# Mutational analysis of an antibody Fv designed against aminoacyl carrier protein 1

The target is aminoacyl carrier protein 1 from *Bradyrhizobium diazoefficiens*. The site addressed by the antibody Fv is largely helical, with some adjoining loop residues, and mixes hydrophobic side chains with polar and acidic ones.

Target sequence: MQAFNTDVRNRIIKLVKGILEQNALAADVTPQAKLVDVGLTSMDMVNLMLGVEAEFDFTIPQSEITPENFQSVETLERMVMTQLQPATAA

Starting Fv: VH: EVQLVQSGAEVKKPGESLKISCKGSGYNFKFELLGWVRQMPGKGLEWMGLILLALIAPEYSPSFQGQVTISADKSITTAYLQWSSLKASDTAMYYCARILLYKGSFELSWGQGTLVTVSS VL: DIVMTQTPLSSPVTLGQPASISCRSSQSLDNSGYISFRSWLQQRPGQPPRLLIYEIKNQDSGVPDRFSGSGAGTDFTLKISRVEAEDVGVYYCMQIVFPPPTFGGGTKVEIK

Structure prediction before any mutation:
């Protein structure tokens, strides 16, 4: 189901905010902000990857685990949408 | 079991630069963290920092921030620890550690260690 | 940084007798994230560290049954039911729950 760019985005923001909250951080997580700049560590990025797989119920392909796709909420959202909606909407 | 192979022992003088390596054997894995741990002579273990290989995303423990550089070559699953200017107090054993986090699994493997001796 | 405090610093033990090592964290290590690892390591003389126990109580592959772990929150314990000569070394607790990872100060186990 691929119609919900806003839904996917908000779910990713919730994952990121949850991780920051575990670290006792409160940051404004905008779609364009670099994830490293909002305070995510290497451990936190693993947490986020696992959270994305659990939240959206798919396995992230190895080829999609890239600095470009994990730069921001917006780029991560785009990668997730591609995985949920291959070539055409089914 | 995955093996981690570290570069050989180093004898250096204060002020010299150094880059040591840690290579994981045999495969590319998307959730791998490679870490560096210092053990000064007769002392305990200290985490220096980690790098997420897939994203080349290093992080440092506070006491090591700005003291060393952690980097990696994702294509050969190799992490690096680098000093721009060694001090005598950098004399220690340095271990790399591989942390594998996937599907509820936890694996922690260690390299054989790289002894770094810094003396005049 | 989370401080991991180990006691005792040294545990001389008669061969075949039990040993017990305690570790206390400066804050609770309970969390609801996807990464939650509280571990015990062994370092034999002249060797790299080795994972013994992960996630409080689970033995790593090839670890003898005489090693057991327990705990919750801030308090964790490693027990060796019958110490053998090969168990001589330093034992560390470690957390990989909150960044950065941290070790306890170590406990030296030796045969008296």
């Amino acid at each position: 189901m691929q119609a919900f760019n806003t839904d996917v985005r908000n779910r990713i923001i919730k994952l990121v905010k949850g991780i920051l909250e575990q670290n006792a951080l409160a940051a404004d997580v905008t779609p364009q902000a670099k994830l490293v700049d909002v305070g995510l560590t290497s451990m936190d990025m693993v947490n986020l990857m696992l959270g994305v797989e659990a939240e959206f119920d798919f396995t992230i392909p190895q080829s999609e685990i890239t600095p470009e796709n994990f730069q921001s909420v917006e780029t991560l959202e785009r990668m997730v949408m591609t995985q949920l909606q291959p070539a055409t909407a089914a | 079991e995955v093996q981690l192979v570290q570069s050989g022992a180093e004898v250096k003088k204060p002020g010299e630069s150094l880059k040591i390596s840690c290579k994981g054997s045999g495969y590319n894995f998307k959730f791998e963290l490679l870490g560096w741990v210092r053990q000064m002579p007769g002392k305990g273990l200290e985490w220096m920092g980690l790098i997420l290989l897939a994203l080349i995303a290093p992080e440092y423990s506070p006491s090591f921030q700005g003291q060393v550089t952690i980097s990696a070559d994702k294509s050969i699953t190799t992490a690096y620890l680098q000093w721009s200017s060694l001090k005598a107090s950098d004399t220690a054993m340095y271990y790399c550690a591989r942390i594998l986090l996937y599907k509820g699994s936890f694996e922690l493997s260690w390299g054989q260690g790289t002894l770094v001796t810094v003396s005049s | 940084d989370i401080v991991m405090t180990q006691t005792p610093l040294s545990s001389p033990v008669t061969l075949g007798q039990p040993a017990s090592i305690s570790c206390r964290s400066s804050q609770s290590l309970d969390n609801s994230g996807y990464i939650s690892f509280r571990s015990w390591l062994q370092q034999r003389p002249g060797q790299p560290p080795r994972l013994l126990i992960y996630e409080i109580k689970n033995q790593d592959s090839g670890v003898p049954d005489r090693f057991s772990g327990s705990g919750a929150g801030t308090d964790f314990t490693l027990k060796i039911s019958r110490v053998e000569a090969e168990d001589v070394g330093v034992y560390y607790c470690m957390q990989i729950v909150f960044p950065p990872p941290t070790f306890g100060g170590g406990t030296k186990v030796e045969i008296k």

All structures and binding effects described here are computed rather than measured, and may be mistaken. Numbering runs sequentially along each chain and follows no antibody convention. Binder residues are marked VH or VL, and residues without a chain label belong to the target. Each mutant is built on and compared with the working design, the best sequence up to that point.

## VH Phe31Tyr/Pro58Asn and VL Ile35Gln

These mutations leave predicted binding essentially unchanged, so the starting Fv remains the working design. In CDR-H1, VH Tyr31 keeps the phenylalanine's contacts with Met49 and Leu50, reaches Val46 and Ile65, and hydrogen-bonds to Glu53. In CDR-L1, the polar VL Gln35 touches Leu50 but gives up the isoleucine's packing against Met43 and Val46. VH residue 58 stays peripheral. The new and lost contacts may simply offset each other.

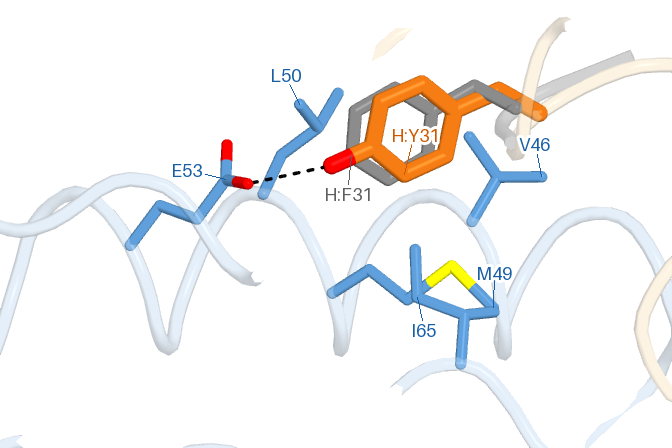
VH Phe31Tyr, with the old side chain in gray, the new one in orange, and target residues Val46, Met49, Leu50, Glu53 and Ile65 in blue. Dashes in these pictures mark polar contacts in a single prediction; the description keeps to bonds found in a majority of the models.

## VH Asn28Phe/Leu55Tyr and VL Pro101Phe

A large predicted loss follows, and the mutant is discarded. VH Leu55, in CDR-H2, lies against a mostly hydrophobic patch formed by Met45, Met49, Ile65, Thr66, Pro67 and Phe70. Tyrosine reaches Val36 and hydrogen-bonds to the Phe70 backbone, but leaves Met49, Ile65 and Thr66. The other mutated residues keep their partners, which suggests that the longer, polar-tipped ring fits this patch poorly.

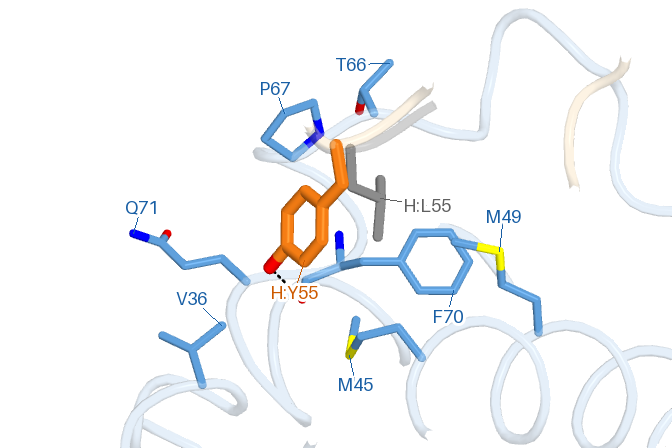
VH Leu55Tyr among target residues Val36, Met45, Met49, Thr66, Pro67 and Phe70.

## VH Phe31Arg and VL Val97Ala/Pro99Ser

This combination gives a predicted gain and becomes the working design. Where phenylalanine only rests against Glu53, VH Arg31 forms a salt bridge, and its long side chain still touches Met49. VH Lys30 gives up its own bridge to Glu53. In CDR-L3, VL Ser99 exchanges the proline's contacts with Asn23 and Met43 for a hydrogen bond to Thr41, while VL residue 97 remains marginal. Either new polar interaction could contribute.

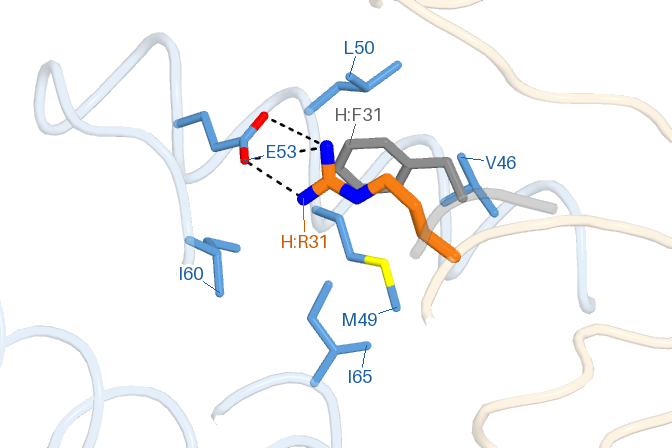
VH Phe31Arg beside target residues Met49, Leu50, Glu53 and Ile65.

## VH Leu33His

On its own, VH Leu33His produces a predicted gain, and it is carried forward. Leucine at this CDR-H1 position makes only nonpolar contact with Ser42, Met43 and Val46. Histidine still lies against Ser42 and Met43, and adds hydrogen bonds to the side chain and backbone of Ser42. The imidazole probably suits this spot because it can both pack and satisfy polar groups.

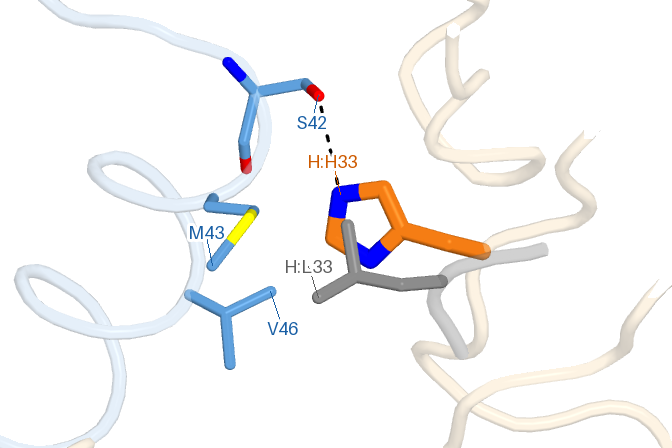
VH Leu33His with target residues Ser42, Met43 and Val46.

## VH Phe29Ser/Arg31Thr and VL Ile96Thr

The predicted loss for this mutant is large. VH Thr31 touches Val46 but lacks the arginine's salt bridge to Glu53 and its packing against Met49 and Ile65, leaving VH Lys30 to pair with Glu53 again. VL Thr96 largely withdraws from Met43. VH Phe29 hardly meets the target, although replacing it might disturb the shape of CDR-H1. These effects cannot be separated here, and none of the mutations is kept.

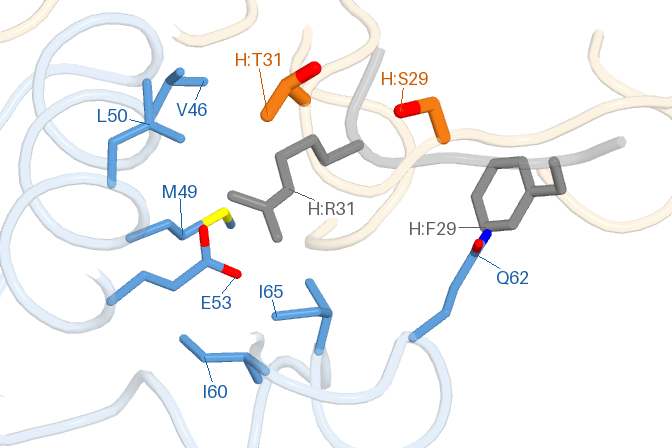
VH Phe29Ser/Arg31Thr near target residues Val46, Met49, Glu53, Gln62 and Ile65.

## VH Pro58Ile and VL Ser32Phe/Ile96Thr

Together these mutations bring a predicted loss and are set aside. In CDR-L1, VL Phe32 rests against Gln22 in place of the serine's backbone hydrogen bond, and VL Thr96 again loosens the contact with Met43. VH residue 58 has no stable target contact as either proline or isoleucine, so any effect there is presumably indirect, perhaps through the conformation of CDR-H2.

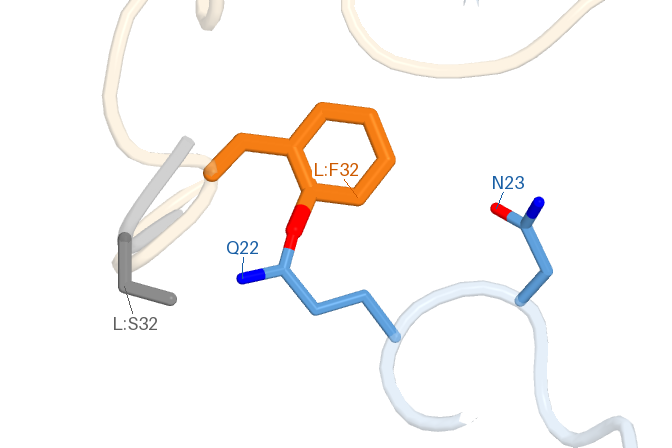
VL Ser32Phe beside target residues Gln22 and Asn23.

## VH Ala57Leu and VL Ser32Phe

This pair yields a predicted gain, and both mutations enter the working design. VH Ala57 only grazes Ser42, whereas leucine extends to pack against Val36, Ser42 and Met45, plausibly enlarging the hydrophobic area covered by CDR-H2. VL Phe32 now lies against Gly18 and Gln22 while preserving the backbone hydrogen bond to Gln22. Because the same phenylalanine appears in the preceding loss, its value may depend on context, and neither mutation can be credited alone.

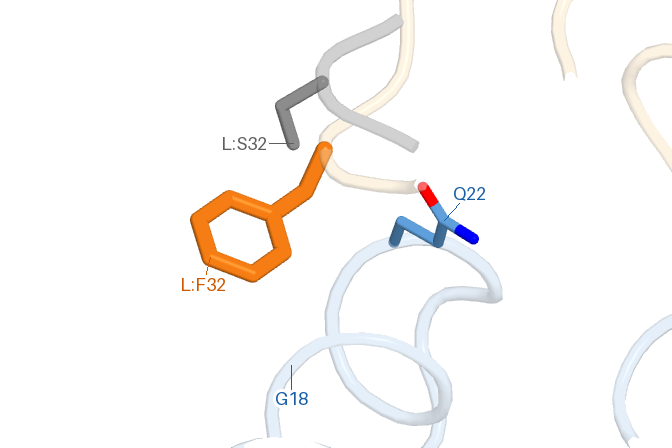
VL Ser32Phe beside target residues Gly18 and Gln22.

## VH Arg31Thr and VL Tyr34Gly

The result is a predicted loss, and the working design stands. VH Thr31 touches Val46 and Leu50 instead of Met49 and Ile65, and the Glu53 salt bridge passes back to VH Lys30. In CDR-L1, glycine removes the packing of VL Tyr34 against Leu50, Gly51 and Ala54, and the backbone hydrogen bond to Asn47 goes too. The Fv also shifts on the target. Either mutation could be responsible.

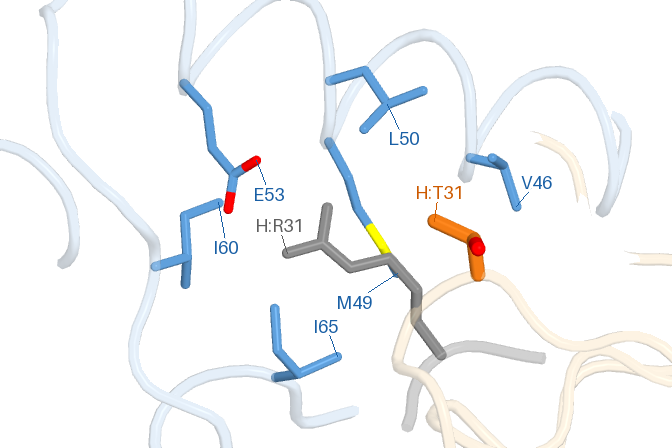
VH Arg31Thr with target residues Val46, Met49, Leu50, Glu53 and Ile65.

## VH Lys103Trp and VL Gly33Thr

Predicted binding holds level with these mutations, which are not adopted. In CDR-H3, VH Lys103 merely brushes Leu50, while tryptophan covers Leu50 and Ala54 and hydrogen-bonds to Glu53. VL Thr33 keeps the backbone bond to Gln22 and adds a hydrogen bond to Asn47. However, VH Arg31 loses Met49 and VL Pro101 loses Met43, so the additions may be offset elsewhere.

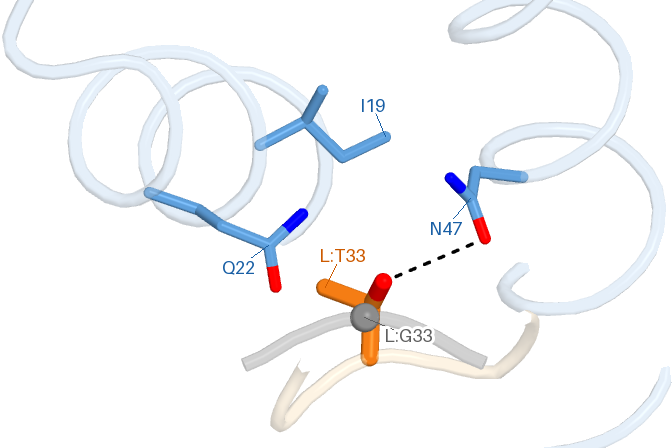
VL Gly33Thr among target residues Ile19, Gln22 and Asn47.

## VH Phe29Asn/Leu55Ala/Glu59Met

This mutant incurs a large predicted loss and is dropped. VH Ala55 is too short to maintain contact with the hydrophobic patch that leucine covers. Also in CDR-H2, VH Met59 touches Thr41 but cannot reproduce the glutamate's hydrogen bonds to Thr41, Ser42 and the backbone of Ser42 and Met43. VH Asn29 acquires a hydrogen bond to Gln62, evidently too little to compensate. Both CDR-H2 mutations are plausible causes.

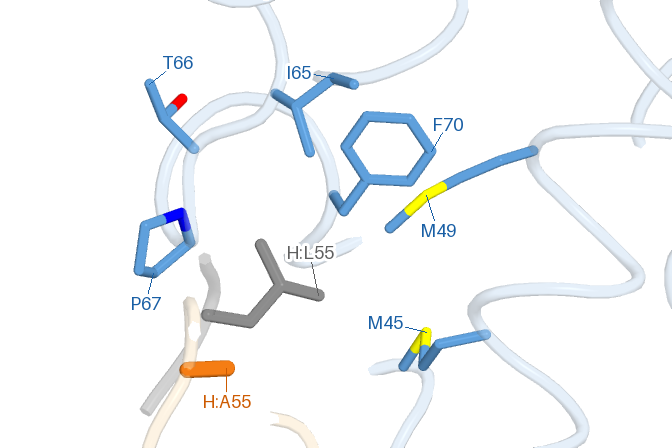
VH Leu55Ala with target residues Met45, Met49, Ile65, Thr66, Pro67 and Phe70.

## VH Leu101Val and VL Tyr34Gly

No appreciable change is predicted, and the working design is retained. In CDR-H3, VH Val101 meets Val46 as leucine does. VL Gly34 again gives up the tyrosine's contacts with Asn47, Leu50, Gly51 and Ala54. The tyrosine therefore seems more dispensable than its contacts imply, making VH Arg31Thr the likelier source of the loss when it accompanies VL Tyr34Gly.

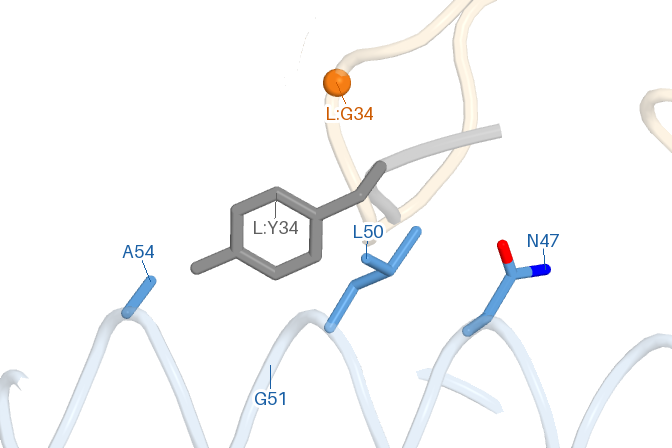
VL Tyr34Gly near target residues Asn47, Leu50, Gly51 and Ala54.

## VH His33Leu/Leu101Val

VH His33Leu/Leu101Val leads to a predicted loss and is not kept. VH Leu33 packs against Ser42, Met43 and Val46 but lacks the histidine's hydrogen bonds, and VH Glu59 also loses its bond to the Ser42 side chain. VH residue 101 moves from Val46 to Leu50. Since valine is tolerated there in the preceding mutant, the reversion is the likelier cause, consistent with the earlier predicted gain from histidine alone.

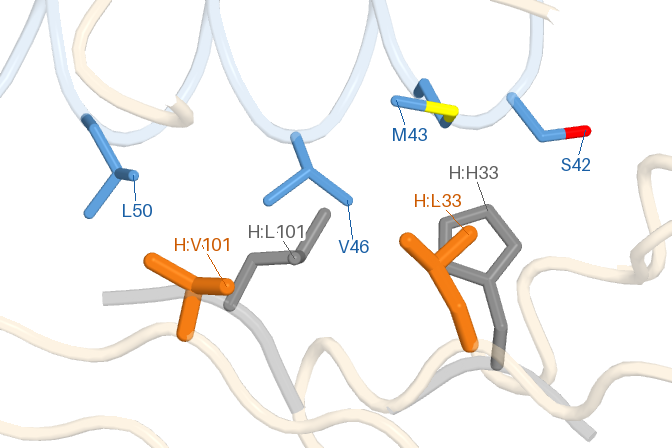
VH His33Leu/Leu101Val with target residues Ser42, Met43, Val46 and Leu50.

## VH Tyr102Ser and VL Ile35Lys/Ile96Thr

These mutations are predicted to be about neutral and are left behind. VL Lys35 trades the isoleucine's packing against Val46 and Leu50 for a hydrogen bond to Gln22, while staying against Asn47. VL Thr96 here packs against Met43, which the isoleucine of the working design now scarcely reaches. VH residue 102 remains at the fringe near Leu50. Polar side chains appear tolerable at these positions, at least in combination.

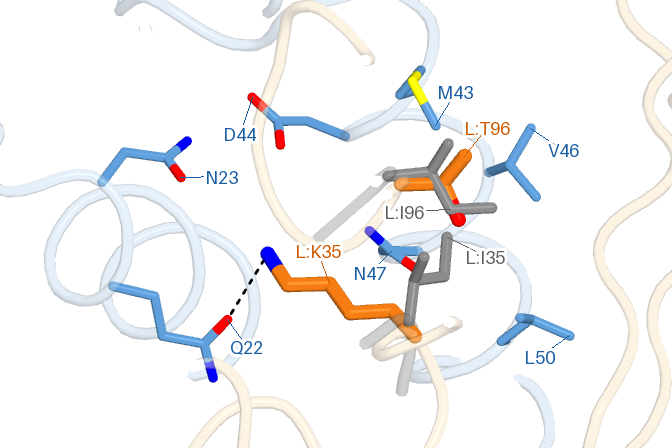
VL Ile35Lys/Ile96Thr among target residues Gln22, Met43, Val46, Asn47 and Leu50.

## VL Tyr34Leu/Ile35Leu

The prediction for VL Tyr34Leu/Ile35Leu is a probable loss, so the working design stays. VL Leu34 touches Asn47 but loses the backbone hydrogen bond to it, along with the tyrosine's reach to Leu50, Gly51 and Ala54. VL Leu35 keeps Asn47 and Leu50 but leaves Val46. The contacts do not readily explain the result, since other mutants shed the same interactions without a predicted penalty.

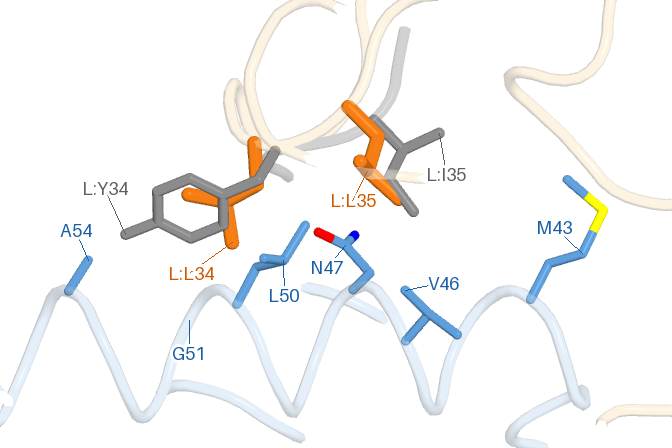
VL Tyr34Leu/Ile35Leu beside target residues Val46, Asn47, Leu50, Gly51 and Ala54.

## VH Arg31Thr and VL Asp60Ala

A predicted loss rules out this pair. VL residue 60, in CDR-L2, makes no lasting contact with the target before or after mutation, which points to VH Arg31Thr. Threonine again touches Val46 in place of Met49, Ile65 and Glu53. As in the other mutants carrying it, VH Lys30 takes over the salt bridge, apparently an inadequate substitute for the arginine's combination of charge and packing.

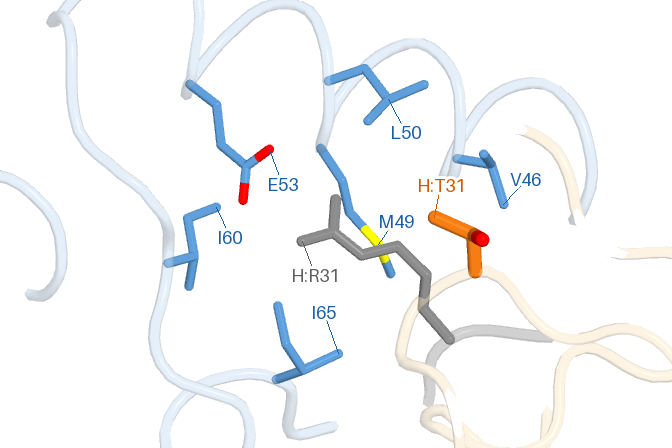
VH Arg31Thr near target residues Val46, Met49, Glu53, Ile60 and Ile65.

## VH Leu55Thr/Lys103Val and VL Tyr34Leu

This combination shows a large predicted loss and is rejected. The Fv cannot be placed reliably on the target, so its new contacts are unknown. A small, polar threonine would be expected to cover the patch around Met45 and Phe70 poorly, in keeping with the other replacements of VH Leu55, but the accompanying mutations may also contribute.

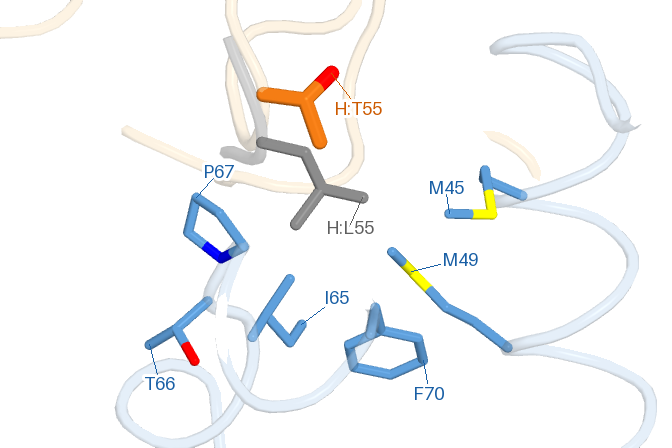
VH Leu55Thr with target residues Met45, Met49, Ile65, Thr66, Pro67 and Phe70.

## The final design: VH Phe31Arg/Leu33His/Ala57Leu and VL Ser32Phe/Val97Ala/Pro99Ser

The best design overall carries these six mutations. It shows a large predicted gain over the starting Fv, and its interface is modelled with confidence.

Final Fv: VH: EVQLVQSGAEVKKPGESLKISCKGSGYNFKREHLGWVRQMPGKGLEWMGLILLALILPEYSPSFQGQVTISADKSITTAYLQWSSLKASDTAMYYCARILLYKGSFELSWGQGTLVTVSS VL: DIVMTQTPLSSPVTLGQPASISCRSSQSLDNFGYISFRSWLQQRPGQPPRLLIYEIKNQDSGVPDRFSGSGAGTDFTLKISRVEAEDVGVYYCMQIAFSPPTFGGGTKVEIK

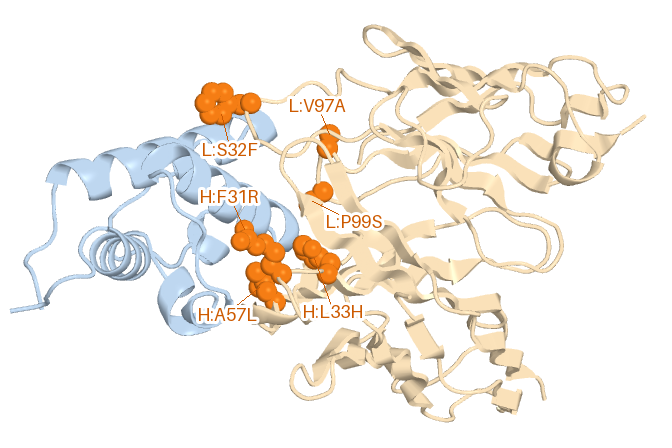
The whole final complex, with the target in pale blue, the binder in pale orange, and side chains that differ from the starting Fv as orange spheres.

## What this target wants from a binder

The predictions favor an interface carried mainly by CDR-H1 and CDR-H2. The patch around Met45, Met49, Ile65 and Phe70 appears to call for a medium-sized aliphatic side chain, supplied by VH Leu55, with VH Leu57 extending coverage toward Val36. Glu53 is best served by arginine at VH 31, which both pairs with its charge and packs nearby. The segment from Thr41 to Met43 favors hydrogen-bonding partners: VH His33, the only mutation with a predicted gain in isolation, and less certainly VH Glu59 and VL Ser99. Phenylalanine at VL 32 fits against Gly18 and Gln22, although its separate contribution is unresolved.

The predictions argue against threonine at VH 31 and leucine at VH 33. Above all, they discourage replacing VH Leu55, since tyrosine, alanine and threonine each accompany a large predicted loss, though always alongside other mutations. VL 34, VL 35 and the tested CDR-H3 positions appear more permissive, but paired leucines at VL 34 and VL 35 are probably unfavorable, and added contacts from VH 103 and VL 33 bring no predicted gain.